Biochemist: The target is a transposase family protein from Rickettsieae, possibly a single domain of it: MNSIIVGIDVSKETFDAAVLINNKVQTRKFNNNSEGFNKLVTWLKSRGTGHVCMEATGIYWKNLAKYLYDYGYKVSVVNPARIKGLQ

The starting design is a 93-residue minibinder: NEVEEELEEEEEELEELLEELKEEVDRKLAGRPRARDAVKSRLANLVEALKIMRRLAKKGEEPGDGFPTPPMSVDEPKTFLRAMAVIMIRKAQ

In silico complex, binder last:
């Protein structure tokens, strides 16, 4: 069974998460700090998610990505500016 | 060859989804032309990045951004793009 994917858009002080369940997207905003990371994990556990994907613009995604990786999530990082440079 | 045909089909599916999402952005952000254009540009940049990441994964190569990123499955890029589009539209409204 494919895991449910979470999309994340990270800003300096907050991040937004979106989960697609039953053709509906649920979204929630969290503080970009340890408290928000823990709340995100709690929110994801009730939804059966195991794979988190985020757009990596700037530097503010790094703490969240490391936290999720260390917690045990599959984490994918998409960096459009970095990827274009590889062309 | 068979691998190249698979990649082209996957890329066409992503492009078709991108066009669908741009139409939704046009409708939902009609009153906010700067935000509308910015969201469409961000989505297009994500699609190009996803295509390149998929081709690198088929060659056994990593994107090289310093974070270990496992390959996405065939359907995961589309799901990610839909999720990001919803976030971007809601934030612009």
């Amino acid at each position: 069974m494919n895991s449910i994917i979470v999309g994340i858009d990270v800003s300096k002080e907050t991040f937004d998460a979106a989960v697609l369940i039953n053709n509906k997207v649920q979204t929630r905003k969290f503080n970009n700090n340890s408290e928000g990371f823990n709340k995100l994990v709690t929110w994801l556990k009730s939804r059966g998610t195991g794979h988190v994907c985020m757009e990596a613009t700037g530097i503010y995604w790094k703490n969240l990505a490391k936290y999720l990786y260390d917690y045990g999530y599959k984490v994918s990082v998409v960096n459009p500016a970095r990827i274009k440079g590889l062309q | 060859n068979e691998v190249e045909e698979e990649l082209e089909e996957e890329e066409e599916e992503l492009e078709e989804l991108l066009e669908e999402l741009k139409e939704e952005v046009d409708r939902k952000l009609a009153g906010r032309p700067r935000a509308r254009d910015a969201v469409k540009s961000r989505l297009a940049n994500l699609v190009e990045a996803l295509k390149i990441m998929r081709r690198l994964a088929k060659k056994g190569e990593e994107p090289g951004d310093g974070f270990p990123t496992p390959p996405m499955s065939v359907d995961e890029p589309k799901t990610f793009l839909r999720a990001m589009a919803v976030i971007m539209i809601r934030k612009a409204q």

Where do the two meet?

Structural biologist: The binder's helix 3 lies across the target's strands, over I5, G7, A18, L20 and V25, and reaches the acidic D9 and D16. Helix 2 meets target D9, E55, P80 and I83. The loop between these helices follows target K74 to V77 and touches W61, A65 and Y69. All the structures and binding changes are computed predictions, not measurements. Each round modifies the parent, meaning the best design so far.

Biochemist: What does V86A do?

Structural biologist: Predicted binding stays about the same, so the parent is kept. Valine at this helix 3 position rests against target V25, and alanine still reaches it, which suggests the extra methyl groups add little.

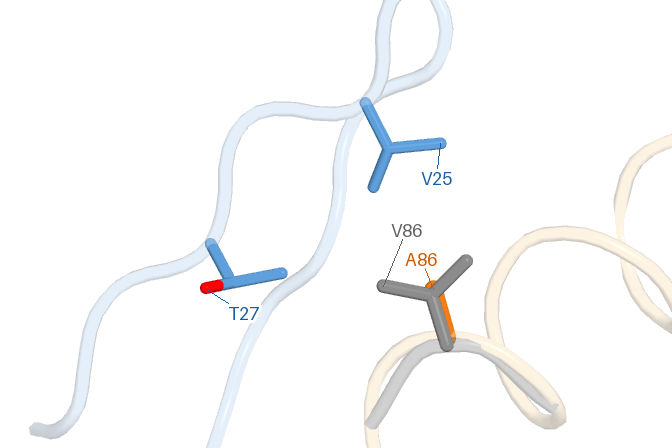
V86A near target V25 and T27, with the old side chain gray, the new one orange and target residues blue. Dashes in these pictures mark polar contacts in a single prediction; the description keeps to bonds found in a majority of the models.

Biochemist: And P63A, in the loop?

Structural biologist: It makes no appreciable difference to predicted binding and is not adopted. Proline lies against target I83, whereas alanine only grazes it. Neither that contact nor the ring's rigidity seems essential.

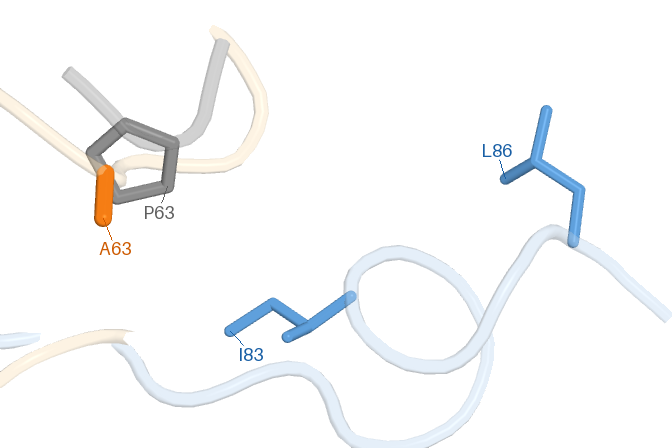
P63A beside target I83 and L86.

Biochemist: How does M53I+M84R fare?

Structural biologist: It is predicted to weaken binding greatly, and both methionines stay. In helix 2, M53 contacts target V78 and I83, while isoleucine just brushes V77. In helix 3, M84 covers target G7, I8 and D9. Arginine keeps the first two and forms salt bridges with D9 and E55. Binder L46 gains target V78, but binder F80 loses G7. Burying a charge may cost more than the bridges repay, though the lost packing at position 53 could also be responsible.

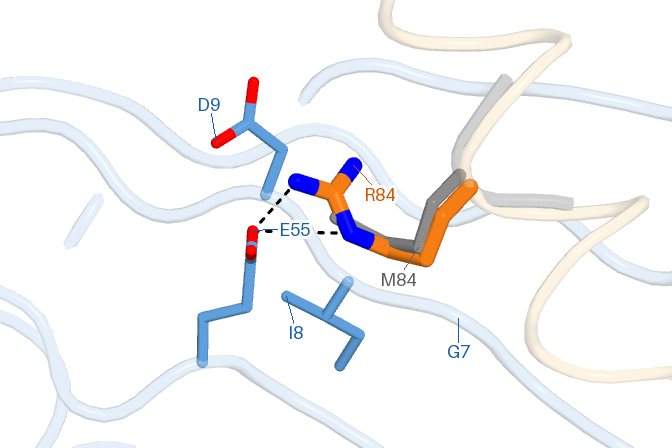
M84R among target G7, I8, D9 and E55.

Biochemist: What about F67I+F80I?

Structural biologist: Predicted binding weakens sharply, so the pair is dropped. The loop's F67 touches target W61, A65, Y69, V75 and V77, of which isoleucine retains W61 and V77. In helix 3, F80 spans target G7, C53, M54 and V78, while isoleucine reaches only C53. Other contacts shift too, with binder P68 leaving target Y69. The shorter, branched side chains probably cannot fill the space the rings occupy, but their shares of the loss cannot be separated.

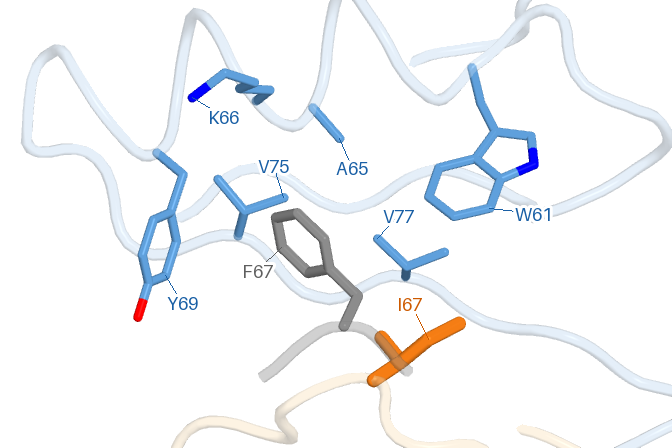
F67I with target W61, A65, Y69, V75 and V77.

Biochemist: What happens with T69Y?

Structural biologist: Binding is predicted to hold level, and the parent stands. This loop threonine touches target S76 and hydrogen-bonds to the V77 backbone. Tyrosine instead lies against target K66 and Y69 and hydrogen-bonds to D70, while binder F67 trades target V75 and V77 for K62 and K66. The gains and losses may cancel.

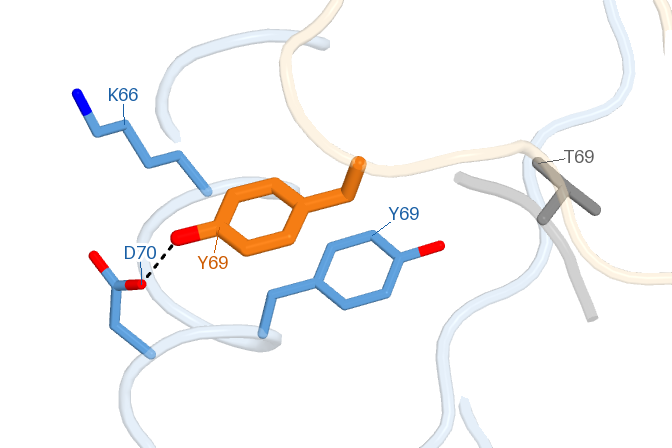
T69Y near target K66, Y69 and D70, with the old binder laid onto the new pose.

Biochemist: And D65N, in the same loop?

Structural biologist: The prediction is essentially unchanged binding, so aspartate remains. It only skims target V77, N79 and R82. Asparagine, whose amide can donate a hydrogen bond, makes one with the target's V77 backbone, but binder M72 loses target C53.

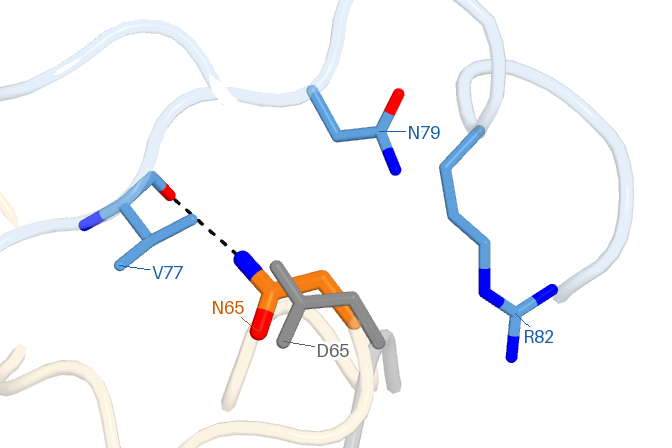
D65N beside target V77, N79 and R82.

Biochemist: What comes of R82I+A83L?

Structural biologist: This pair is predicted to strengthen binding, and the design becomes the parent. Both positions are in helix 3. Binder residue 82 has no lasting target contact as arginine or isoleucine. A83 scarcely reaches target G7 and A18, whereas leucine settles against I5, V6, G7, A18, V19, L20 and V25. Filling that hydrophobic patch is a plausible explanation, although neither substitution is tested alone.

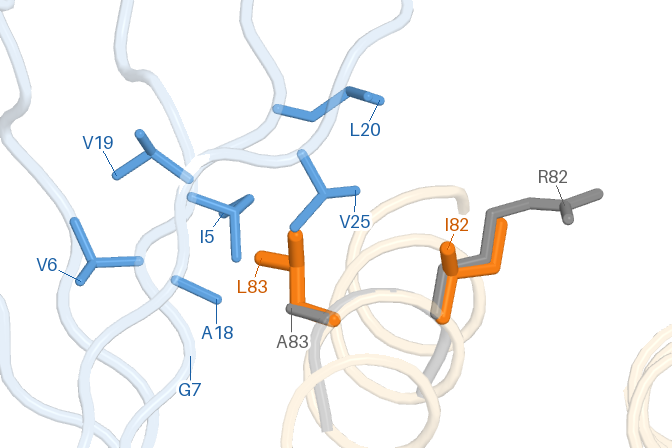
R82I+A83L with target I5, V6, G7, A18, V19, L20 and V25.

Biochemist: What does D65N do on this parent?

Structural biologist: Predicted binding hardly moves, and it is not kept. Asparagine hydrogen-bonds to the backbone of target V77 and sits closer against that residue than aspartate does, while binder P63 loses target I83.

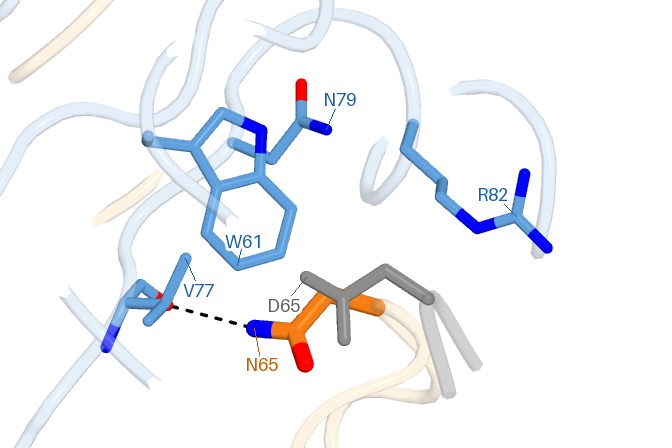
D65N near target W61, V77, N79 and R82.

Biochemist: How about A49T+T69S?

Structural biologist: They are predicted to leave binding much as it is, so neither is retained. In helix 2, threonine keeps alanine's contacts with target P80 and I83 and adds V78. In the loop, serine exchanges threonine's contact with target S76 for a hydrogen bond to the V77 backbone. Binder P63 loses target I83. These small side chains appear tolerated together.

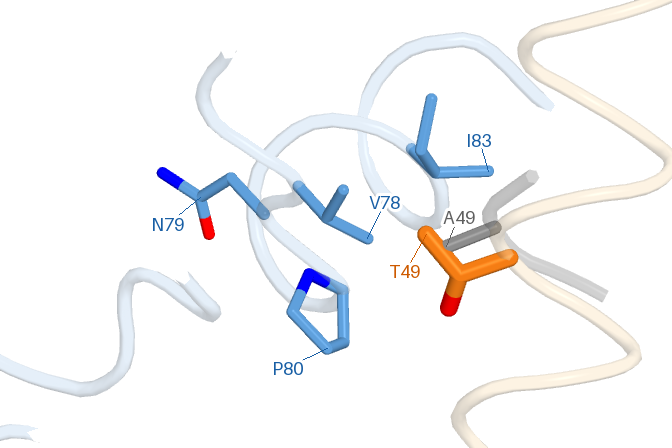
A49T among target V78, N79, P80 and I83.

Biochemist: What is the effect of I87W?

Structural biologist: It is predicted to weaken binding and is discarded. In helix 3, I87 fits against target D9, D16, A17 and A18. Tryptophan keeps the aspartates but trades the alanines for T27. Binder R90 loses its hydrogen bond to target T27, and binder L83 loses G7. The large ring seems to disturb its neighbors, despite some new contacts elsewhere.

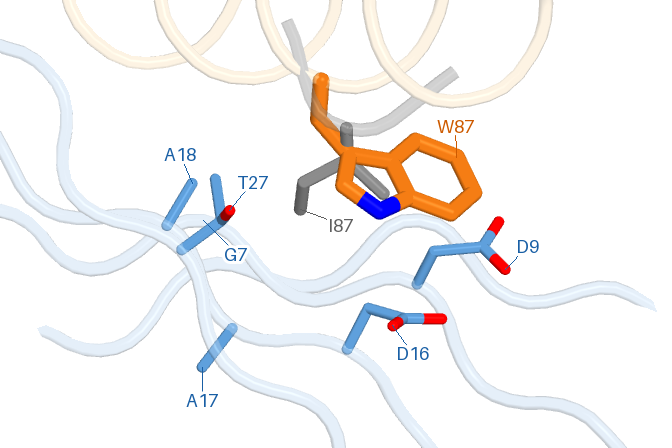
I87W with target G7, D9, D16, A17, A18 and T27.

Biochemist: And S41R?

Structural biologist: No real change in binding is predicted, and serine stays. Neither residue makes a stable target contact from this helix 2 position, so the added charge apparently finds no partner.

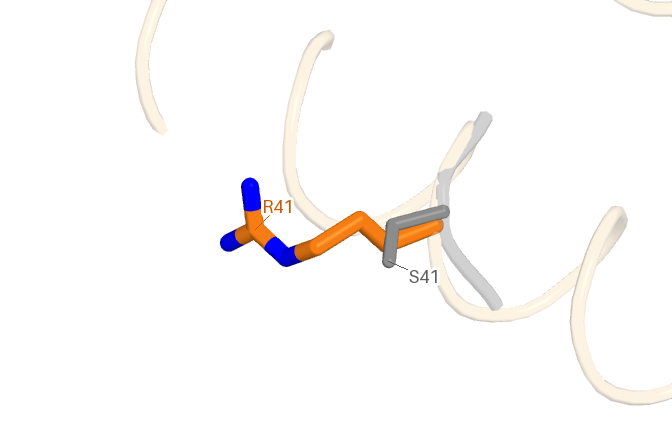
S41R, with no target residue close enough to draw.

Biochemist: What does P70A do?

Structural biologist: Binding is predicted to strengthen, so it joins R82I+A83L in the parent. The loop proline touches target K74 and V75, and its backbone hydrogen-bonds to S76. Alanine keeps the K74 and S76 interactions and forms a backbone-to-backbone hydrogen bond with V75, although binder P63 loses target I83. Proline has no amide hydrogen, so replacing it probably lets the loop pair with the edge of the target's strand.

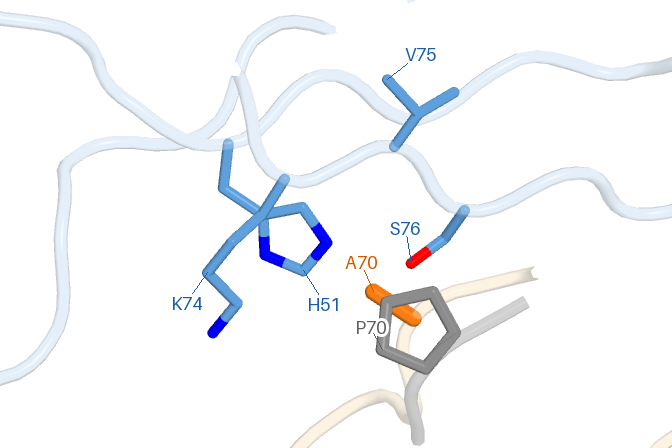
P70A beside target H51, K74, V75 and S76.

Biochemist: What about R42L+F67W?

Structural biologist: Together they weaken predicted binding, and the parent is unchanged. R42 in helix 2 forms salt bridges with target D9 and E55, while leucine has no persistent contact. Tryptophan at 67 keeps target W61, A65 and V77 and adds K66, but loses Y69 and V75. Binder P68 also loses target Y69, while binder F80 and M84 gain E55. Lost charge pairing, a poorer ring fit or both could explain it.

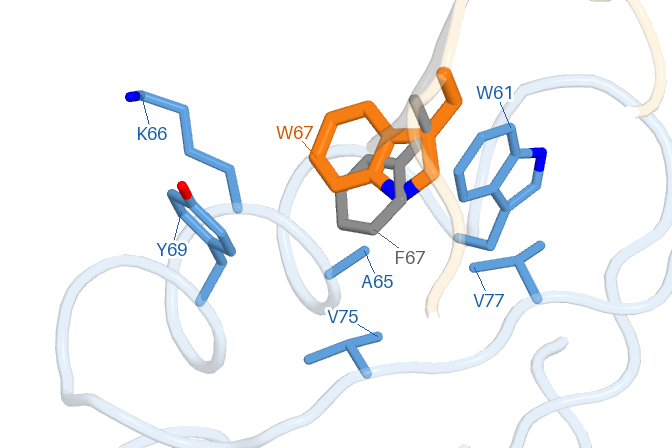
F67W among target W61, A65, K66, Y69, V75 and V77.

Biochemist: How does D65N behave with alanine at binder position 70?

Structural biologist: It is neutral for predicted binding and is left out. A glancing contact with target V77 again becomes a hydrogen bond to its backbone, while binder M53 loses target I83. The new bond may merely replace one with water.

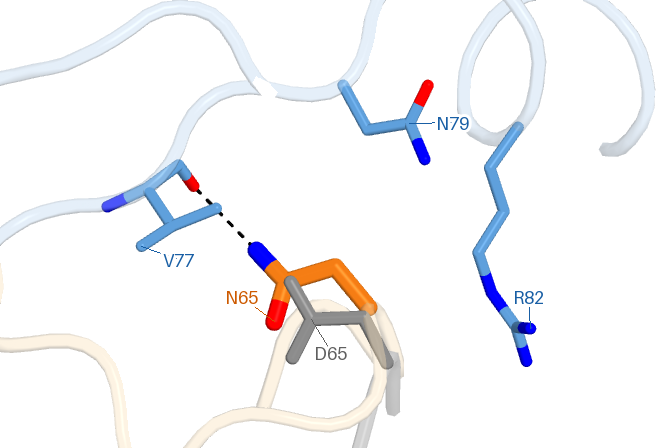
D65N with target V77, N79 and R82.

Biochemist: And T79E?

Structural biologist: Modelled binding is about equal, so threonine is kept. Both residues lean on target I5 from helix 3. Glutamate presumably does so through its methylene groups, and its charge makes no salt bridge with the target.

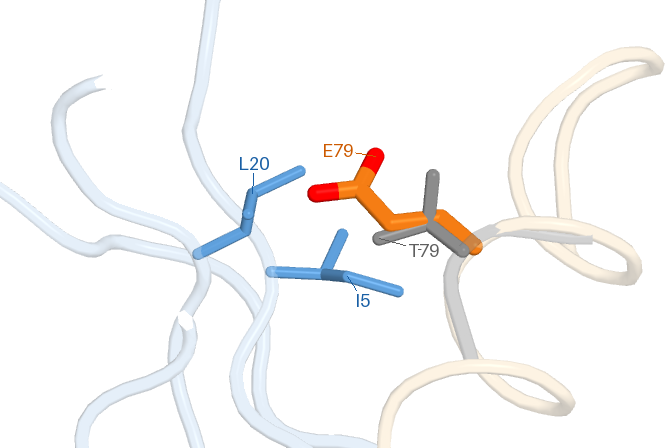
T79E near target I5 and L20.

Biochemist: What happens with V3I?

Structural biologist: It has little effect on predicted binding and is not carried forward. The position is in helix 1, where neither valine nor isoleucine consistently touches the target.

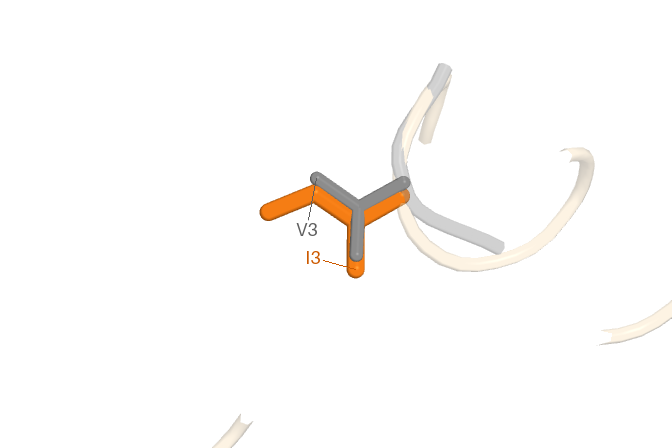
V3I, with no target residue near enough to show.

Biochemist: And the combination, V3I+T79E?

Structural biologist: Expected binding matches that of the parent, which remains in place. Binder I3 still has no regular target contact, and E79 meets target I5 as threonine does. Pairing them reveals no hidden benefit.

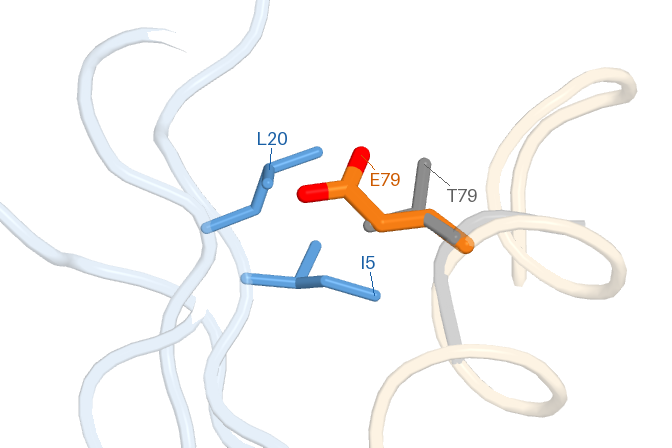
T79E beside target I5 and L20.

Biochemist: What does V86H+I87K do?

Structural biologist: It is predicted to weaken binding by a large margin and is rejected. In helix 3, histidine keeps valine's contact with target V25. Lysine forms salt bridges with target D9 and D16 but gives up isoleucine's packing against A17 and A18. Binder R42 loses its bridge to target D9, and binder M53 and L83 lose target I83 and I5, respectively. Lysine may compete for acids already paired with binder R42 and K91, though a cost from histidine cannot be excluded.

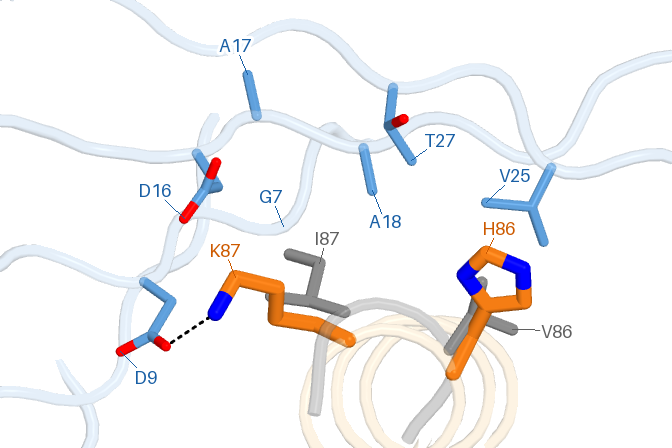
V86H+I87K with target D9, D16, A17, A18, V25 and T27.

Biochemist: Which design comes out best overall?

Structural biologist: The one carrying P70A+R82I+A83L. It is predicted to bind more strongly than the start, and its interface is modelled with confidence. Its sequence is: NEVEEELEEEEEELEELLEELKEEVDRKLAGRPRARDAVKSRLANLVEALKIMRRLAKKGEEPGDGFPTAPMSVDEPKTFLILMAVIMIRKAQ

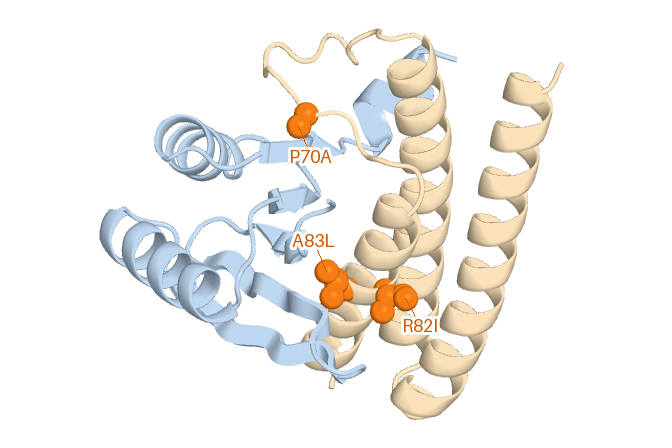
The final complex, with the target pale blue, the binder pale orange and side chains that differ from the start as orange spheres.

Biochemist: So what does this target want from a binder?

Structural biologist: The predictions favor a hydrophobic face on helix 3 fitted to the target's strands: an aromatic ring at binder position 80, leucine at 83, an uncharged, flexible methionine at 84 and a compact isoleucine at 87. Binder M53 adds nonpolar packing from helix 2. In the loop, they favor phenylalanine at 67 and a residue at 70, such as alanine, whose backbone can hydrogen-bond with target V75. Around this core, binder R42 and K91 pair with the target's acidic D9, D16 and E55, and binder R90 hydrogen-bonds to target T27. Several of these preferences rest on paired substitutions or on contacts alone, so they remain inferences.

The predictions argue against a bulky tryptophan at binder position 87, and against designs that replace both phenylalanines with isoleucine, put positive charges at 84 or 87, or combine loss of R42 with a larger ring at 67. The substitutions tried at binder positions 3, 41, 49, 63, 65, 69 and 79 make little difference. Overall, they favor close nonpolar fit and backbone pairing over extra salt bridges gained at the expense of packing.